User: The target is small ribosomal subunit protein cS23 from Mesostigma viride: MNIFIKQNSSTVKRRYPLQKFVLKFLWLEKNLAVTVDQVTNRGNSPITEYFFWPRKDAWEELKDALANKPWISYDESIALLNQTTDVINYWQEDEKKPSLSEAQAKFPNCIFTDKFANCLYEN

The starting minibinder, of 77 residues, is: MREVVEAEEDEDGNVAVLRIVPLFNGSVAVLIELYFIKDGKSVKVTIEVSSKPTISDEEFEKIKEEELKKFEEIVSQ

Computed backbone of the complex, before any changes:
């Protein structure tokens, strides 16, 4: 996937945890799903449903969902969408998917979950 | 408390998702969503459980266990 939206403003370095929005991904074998949470001083609040790739065009669906939220700026939407493109490309690059820890290391501003099987590693 | 997400993917790429979301008002939202094709259309079915008031870690684990059982029943259909 080569869809990137050009940003015309000066490059703004993201500083974790100063993000207003967090991308979250379901890291599945045949699908990648994406959703967005809004970060508040009281915690994170989901603002979209999960959008699935490649079964559906998750990128386009996310774009439409963000466009319907007037409190999300154009620059914020583009940053989220470009990050989504990077993660989709990383996910689909190989038939065997990278691990959650590899994905989290590569995209420290995103949250990754594969399925409830991750709870089996808590001990 | 952290968000709990469980997903089950079948051989056709249909997905069921359980979300248990701690809310800023001290409650927990529970969502179960199904993504599949019916009559040539992509279908999402949302089974939503309303927020539960102030919970302890013990109550949260109980909610998780109960909703996982419900989720397993749904995905086995």
């Amino acid at each position: 996937m080569n869809i990137f939206i050009k940003q015309n403003s000066s490059t703004v370095k993201r500083r974790y945890p100063l993000q207003k929005f967090v991308l979250k991904f379901l890291w599945l074998e045949k699908n990648l799903a994406v959703t967005v949470d809004q970060v508040t001083n009281r915690g994170n609040s989901p603002i979209t449903e999960y959008f699935f790739w490649p079964r559906k065009d998750a990128w386009e669906e996310l774009k439409d969902a963000l466009a319907n939220k007037p409190w999300i700026s154009y620059d914020e939407s583009i940053a989220l969408l470009n990050q989504t493109t990077d993660v989709i490309n990383y996910w689909q690059e190989d038939e065997k998917k990278p691990s959650l820890s590899e994905a989290q290391a590569k995209f420290p501003n995103c949250i990754f979950t594969d399925k409830f099987a991750n709870c089996l590693y808590e001990n | 408390m952290r968000e709990v997400v469980e997903a089950e993917e079948d051989e056709d790429g249909n997905v069921a998702v359980l979300r248990i979301v701690p809310l800023f008002n001290g409650s927990v939202a529970v969502l179960i969503e199904l993504y599949f094709i019916k009559d040539g259309k992509s279908v999402k079915v949302t089974i939503e459980v309303s927020s539960k008031p102030t919970i302890s870690d013990e109550e949260f684990e109980k909610i998780k266990e109960e909703e996982l059982k419900k989720f397993e029943e749904i995905v086995s259909q």

Where does it sit?

Model: Its strands lie against a target surface where Leu28, Pro46, Tyr50 and Phe52 offer nonpolar packing, among polar residues such as Asn31, Asp37, Glu49, Arg55 and Lys56. All structures and binding effects here are computed, not measured. Each mutant is compared with the template, meaning the best binder so far.

User: After the binder mutation V5F, does binding go down?

Model: Yes, predicted binding goes down. Binder Val5, on the first strand, only grazes target Leu26, Tyr50, Thr113 and Phe116. With phenylalanine, the binder cannot be placed reliably, perhaps because the ring lacks room.

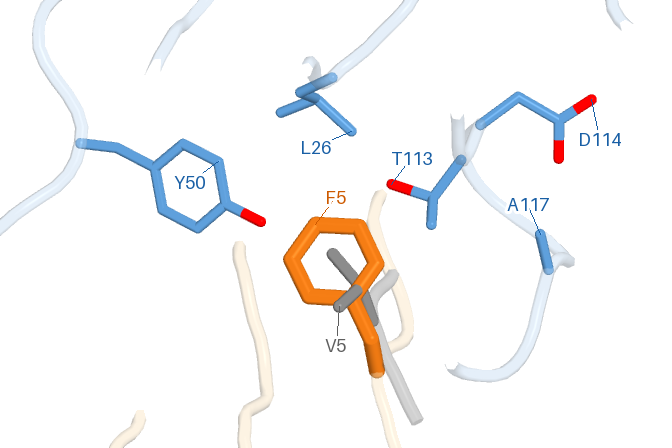
V5F is shown near target Leu26, Tyr50 and Thr113, with the old side chain gray, the new one orange and target residues blue. Only one of the repeated predictions is pictured each time, with dashes for its possible hydrogen bonds; a bond that most other predictions lack is treated as absent in the text.

User: Is V5Y likely to hurt the interaction?

Model: Yes, it is predicted to hurt. The valine's light contacts again give way to an uncertain pose. A hydroxyl does not rescue the ring, suggesting that bulk is the problem.

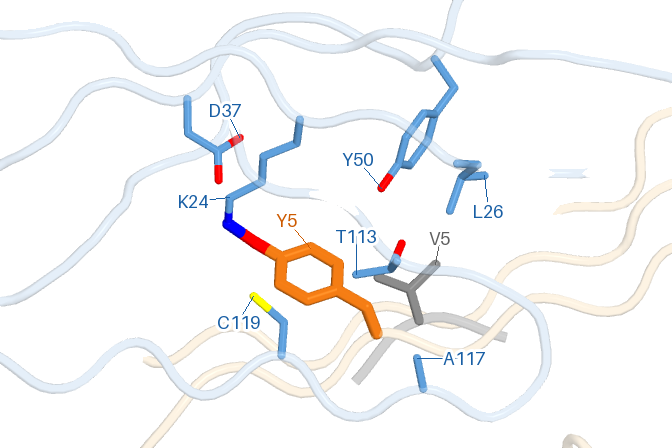
V5Y is shown with target Lys24, Leu26, Asp37 and Tyr50.

User: Does E6K with V15L enhance binding?

Model: No, predicted binding is about the same, so the template stays. Binder residue 6 keeps its contact with target Phe116 despite the charge reversal and adds Leu120. On the binder's second strand, Leu15 retains the valine's packing against target Asn31 and Phe52 but loses Leu28.

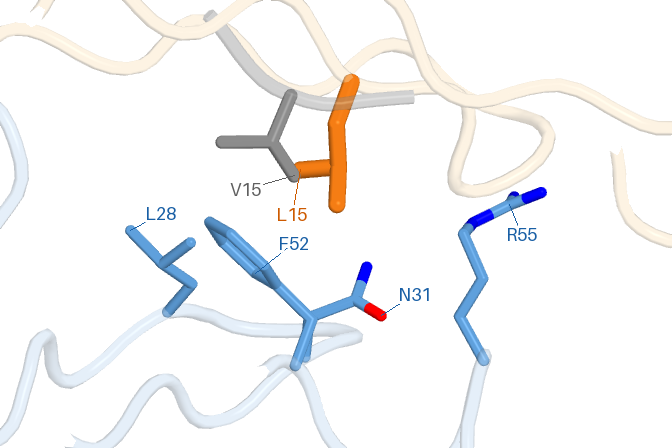
V15L is shown with target Leu28, Asn31, Phe52 and Arg55.

User: Is G13H predicted to strengthen or weaken binding?

Model: It is predicted to weaken it. The backbone of binder Gly13 hydrogen-bonds to target Asn31, and the mutant has no dependable pose. Glycine may allow a backbone shape or close approach that histidine cannot manage.

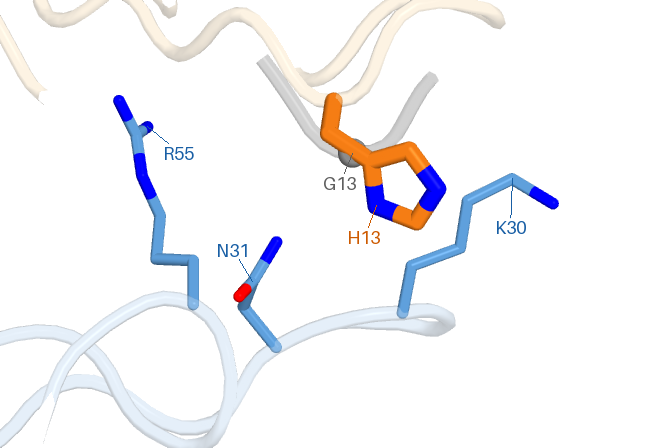
G13H is shown with target Lys30, Asn31 and Arg55.

User: Does binding drop after E9N?

Model: Yes, it is expected to drop. Binder Glu9, on the first strand, rests against target Leu28 and Lys30 and hydrogen-bonds to the backbone of Glu29, Lys30 and Asn31, plus the Asn31 side chain. With the shorter, neutral asparagine, placement becomes uncertain, plausibly because it cannot sustain that network.

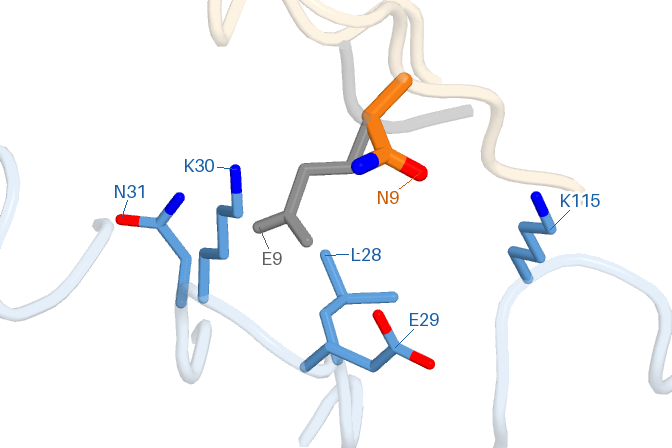
E9N is shown with target Leu28, Glu29, Lys30 and Asn31.

User: Would A7Q with Y35F harm the interaction?

Model: Yes, the modelled interaction suffers. Binder Ala7 brushes target Leu26, Asp114 and Lys115, while binder Tyr35, on the third strand, lies against target Phe52. The mutant gives no trustworthy pose, and neither mutation can be blamed alone.

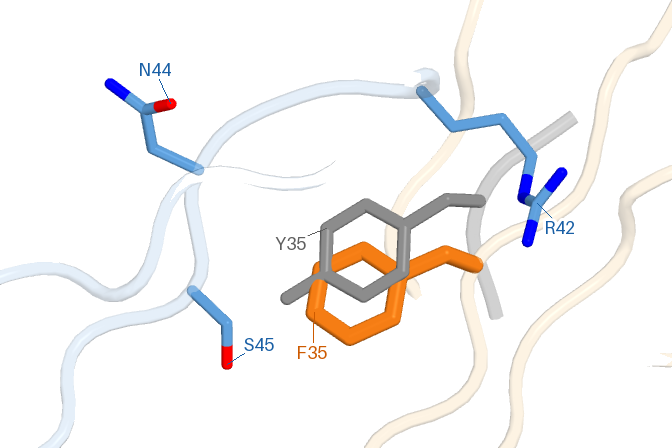
Y35F is shown with target Arg42, Asn44 and Ser45, the old binder laid onto the new pose.

User: Do Y35F, S42G and K44S together enhance binding?

Model: Yes, predicted binding improves greatly, and this becomes the template. Without the hydroxyl, binder Phe35 packs against target Asn31, Arg55 and Lys56 as well as Phe52. On the fourth strand, binder residue 42 trades packing against target Lys56 for a hydrogen bond between its backbone and that of target Arg55. Binder Ser44 gives up the lysine's salt bridge to target Glu49, and binder Glu33 gains a hydrogen bond to the target's Tyr50 backbone. Smaller side chains may let the strands settle closer, but the credit belongs to the set.

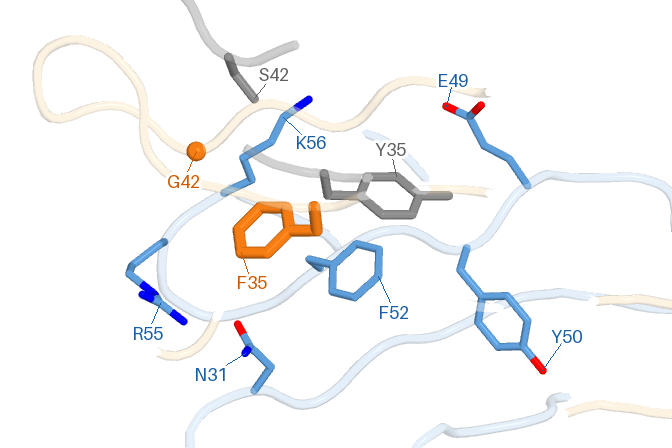
Y35F and S42G are shown with target Asn31, Phe52, Arg55 and Lys56.

User: Does F35Y with S44K strengthen or weaken binding?

Model: It is predicted to weaken it. Binder Tyr35 loses the contact with target Asn31 but hydrogen-bonds to the Lys56 backbone, and binder Lys44 pairs with target Glu49 again. Meanwhile, binder Val17 leaves target Leu26 and Tyr50, and binder Arg19 loses its salt bridge to target Asp37. Those losses may outweigh the new bonds. Gly42 alone does not preserve the full gain.

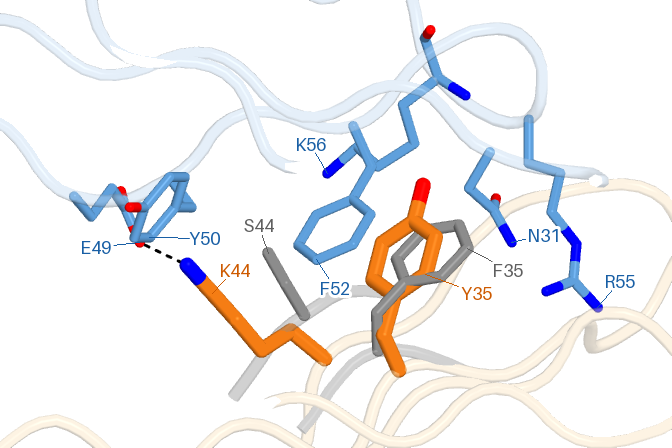
F35Y and S44K are shown with target Glu49, Phe52, Arg55 and Lys56.

User: After V43G, does binding go down?

Model: Yes, predicted binding falls sharply. Binder Val43 only skims target Lys56, and glycine makes no lasting contact. The same Val17 and Arg19 contacts disappear from the binder. Valine favors strands, so glycine may loosen the sheet that supports the interface.

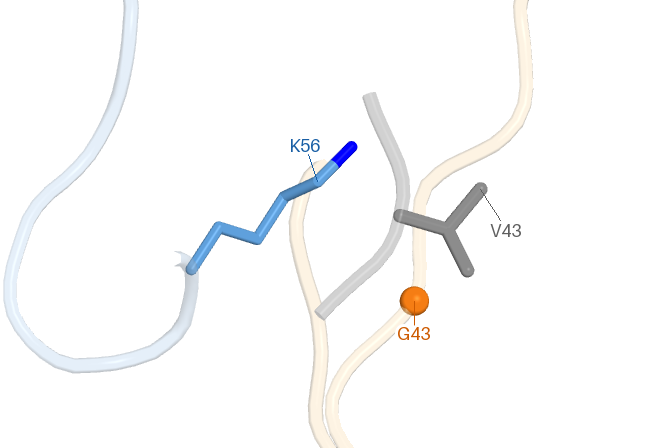
V43G is shown with target Lys56.

User: Is F35S likely to hurt the interaction?

Model: No, it is predicted to help, and it joins the template. Binder Ser35 keeps only target Phe52 among the ring's partners. On the first strand, however, binder Val5 and Ala7 gain backbone hydrogen bonds to target Ala117 and Lys115, respectively, and binder Glu8 forms a salt bridge with that lysine. These may compensate for the lost packing and for the broken links from binder Arg19 and Gly42 to target Asp37 and Arg55.

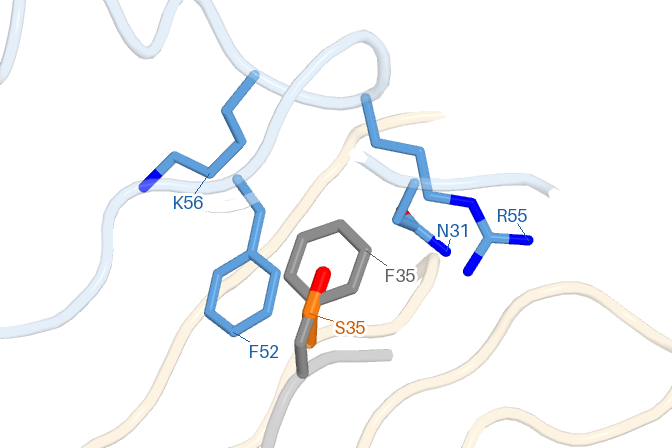
F35S is shown with target Asn31, Phe52, Arg55 and Lys56.

User: Does the mutant with V15L, V21T and S35Y bind better?

Model: No, computed binding stays about level, and the template is unchanged. Binder Leu15 and Thr21 keep their predecessors' partners. Binder Tyr35 adds target Glu49 and Tyr50 to Phe52, but the binder loses its Val5 hydrogen bond and Glu8 salt bridge, so the changes may cancel.

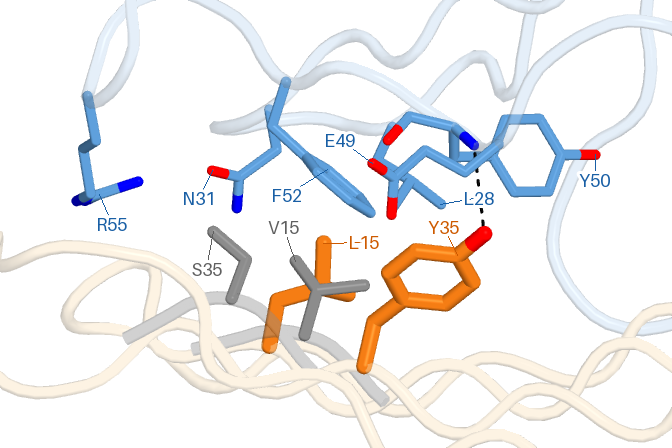
V15L and S35Y are shown with target Leu28, Glu49, Tyr50 and Phe52.

User: Is S35Y with G42S expected to strengthen or weaken binding?

Model: It is expected to weaken it greatly. In the template, binder Ser35 meets target Phe52 and binder Gly42 grazes target Arg55 and Lys56, whereas the mutant has no reliable placement. Enlarging both may crowd this patch. Only K44S separates this mutant from the start, so that mutation seems insufficient alone.

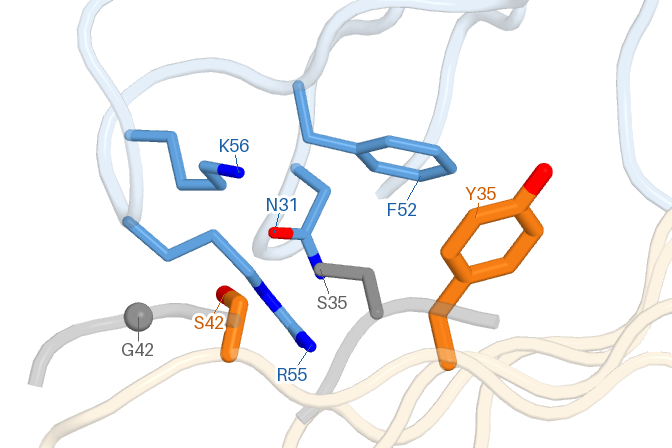
S35Y and G42S are shown with target Asn31, Phe52, Arg55 and Lys56.

User: Does binding fall after E6F, E8L and S35F?

Model: Yes, it is predicted to fall. The pose shifts, with binder Phe6 and Leu8 meeting target Phe116 and the target's N-terminal stretch around Ile5. Binder Phe35 regains its earlier partners, but the salt bridge and backbone hydrogen bond to target Lys115 go. The added nonpolar contact apparently does not compensate.

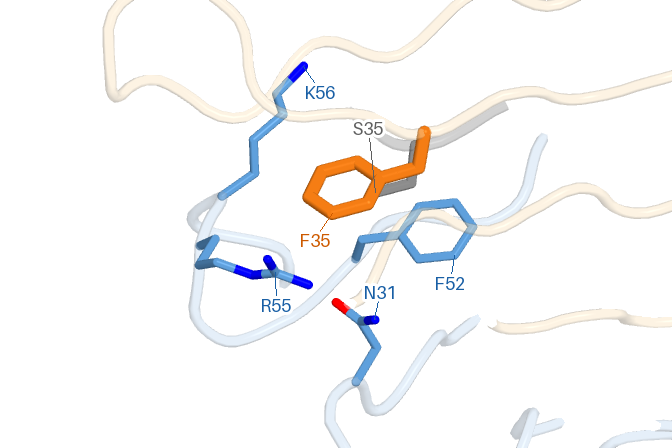
S35F is shown with target Asn31, Phe52, Arg55 and Lys56, the old binder laid onto the new pose.

User: Would V21T with G42S hurt the interaction?

Model: No, the pair is predicted to help slightly, and both are carried forward. Binder Thr21 sits against target Pro46 as valine does, and binder Ser42 packs against target Lys56, which glycine only brushes. As the pose shifts, binder Arg19 bonds to target Thr35 and Asp37. Binder Val5 packs against target Leu26 but loses its backbone bond, and the binder's Glu8 salt bridge also goes. This trade may explain the small gain, which neither mutation can claim alone.

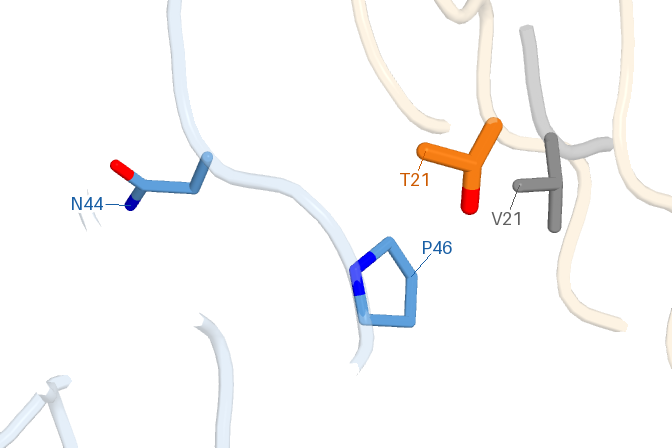
V21T is shown with target Asn44 and Pro46.

User: Does L31M enhance binding?

Model: No, it greatly reduces predicted binding. Binder Leu31, on the third strand, rests against target Pro46, whereas methionine meets target Glu49. Binder Arg19 also loses target Asp37 and Pro46. Branched leucine may hold this patch together better than flexible methionine.

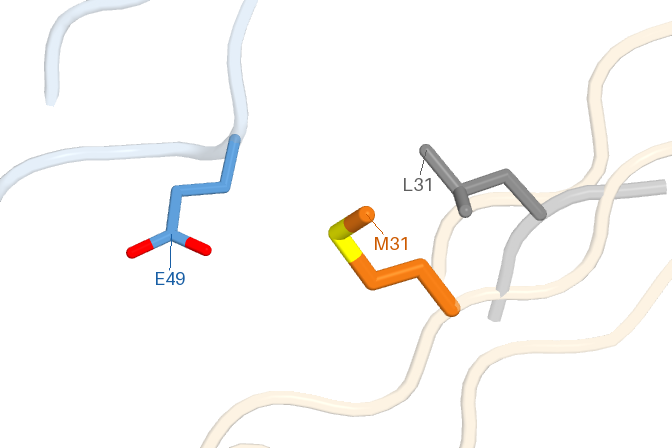
L31M is shown with target Glu49, the old binder laid onto the new pose.

User: Which design is best overall?

Model: The template carrying V21T, Y35S and K44S, with residue 42 back to serine: MREVVEAEEDEDGNVAVLRITPLFNGSVAVLIELSFIKDGKSVSVTIEVSSKPTISDEEFEKIKEEELKKFEEIVSQ

It is predicted to bind far better than the start, and its interface is confidently modelled.

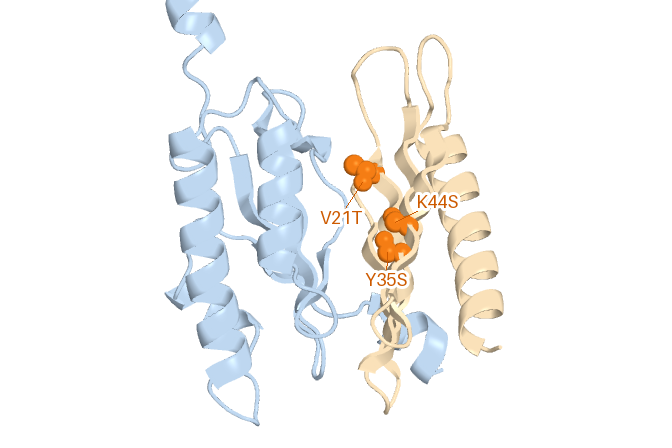
The final complex is shown with the target pale blue, the binder pale orange, and the V21T, Y35S and K44S side chains as orange spheres.

User: What does this target want from a binder?

Model: The predictions favor polar anchors around compact packing. Binder Glu9 bonds to the target loop from Glu29 to Asn31, with binder Gly13 alongside, and binder Arg19 reaches target Thr35 and Asp37. Binder Val5, Ala7, Val15 and Val17 cover target Leu26, Tyr50 and Phe52. Target Pro46 takes binder Leu31, with threonine or valine at binder position 21.

Near target Phe52 and Glu49, the predictions favor serines at binder positions 35 and 44 together, although the cost of a ring at 35 depends on the accompanying mutations. In the binder, they disfavor aromatic rings at 5, asparagine at 9, histidine at 13, methionine at 31 and glycine at 43, even though Val43 hardly meets the target.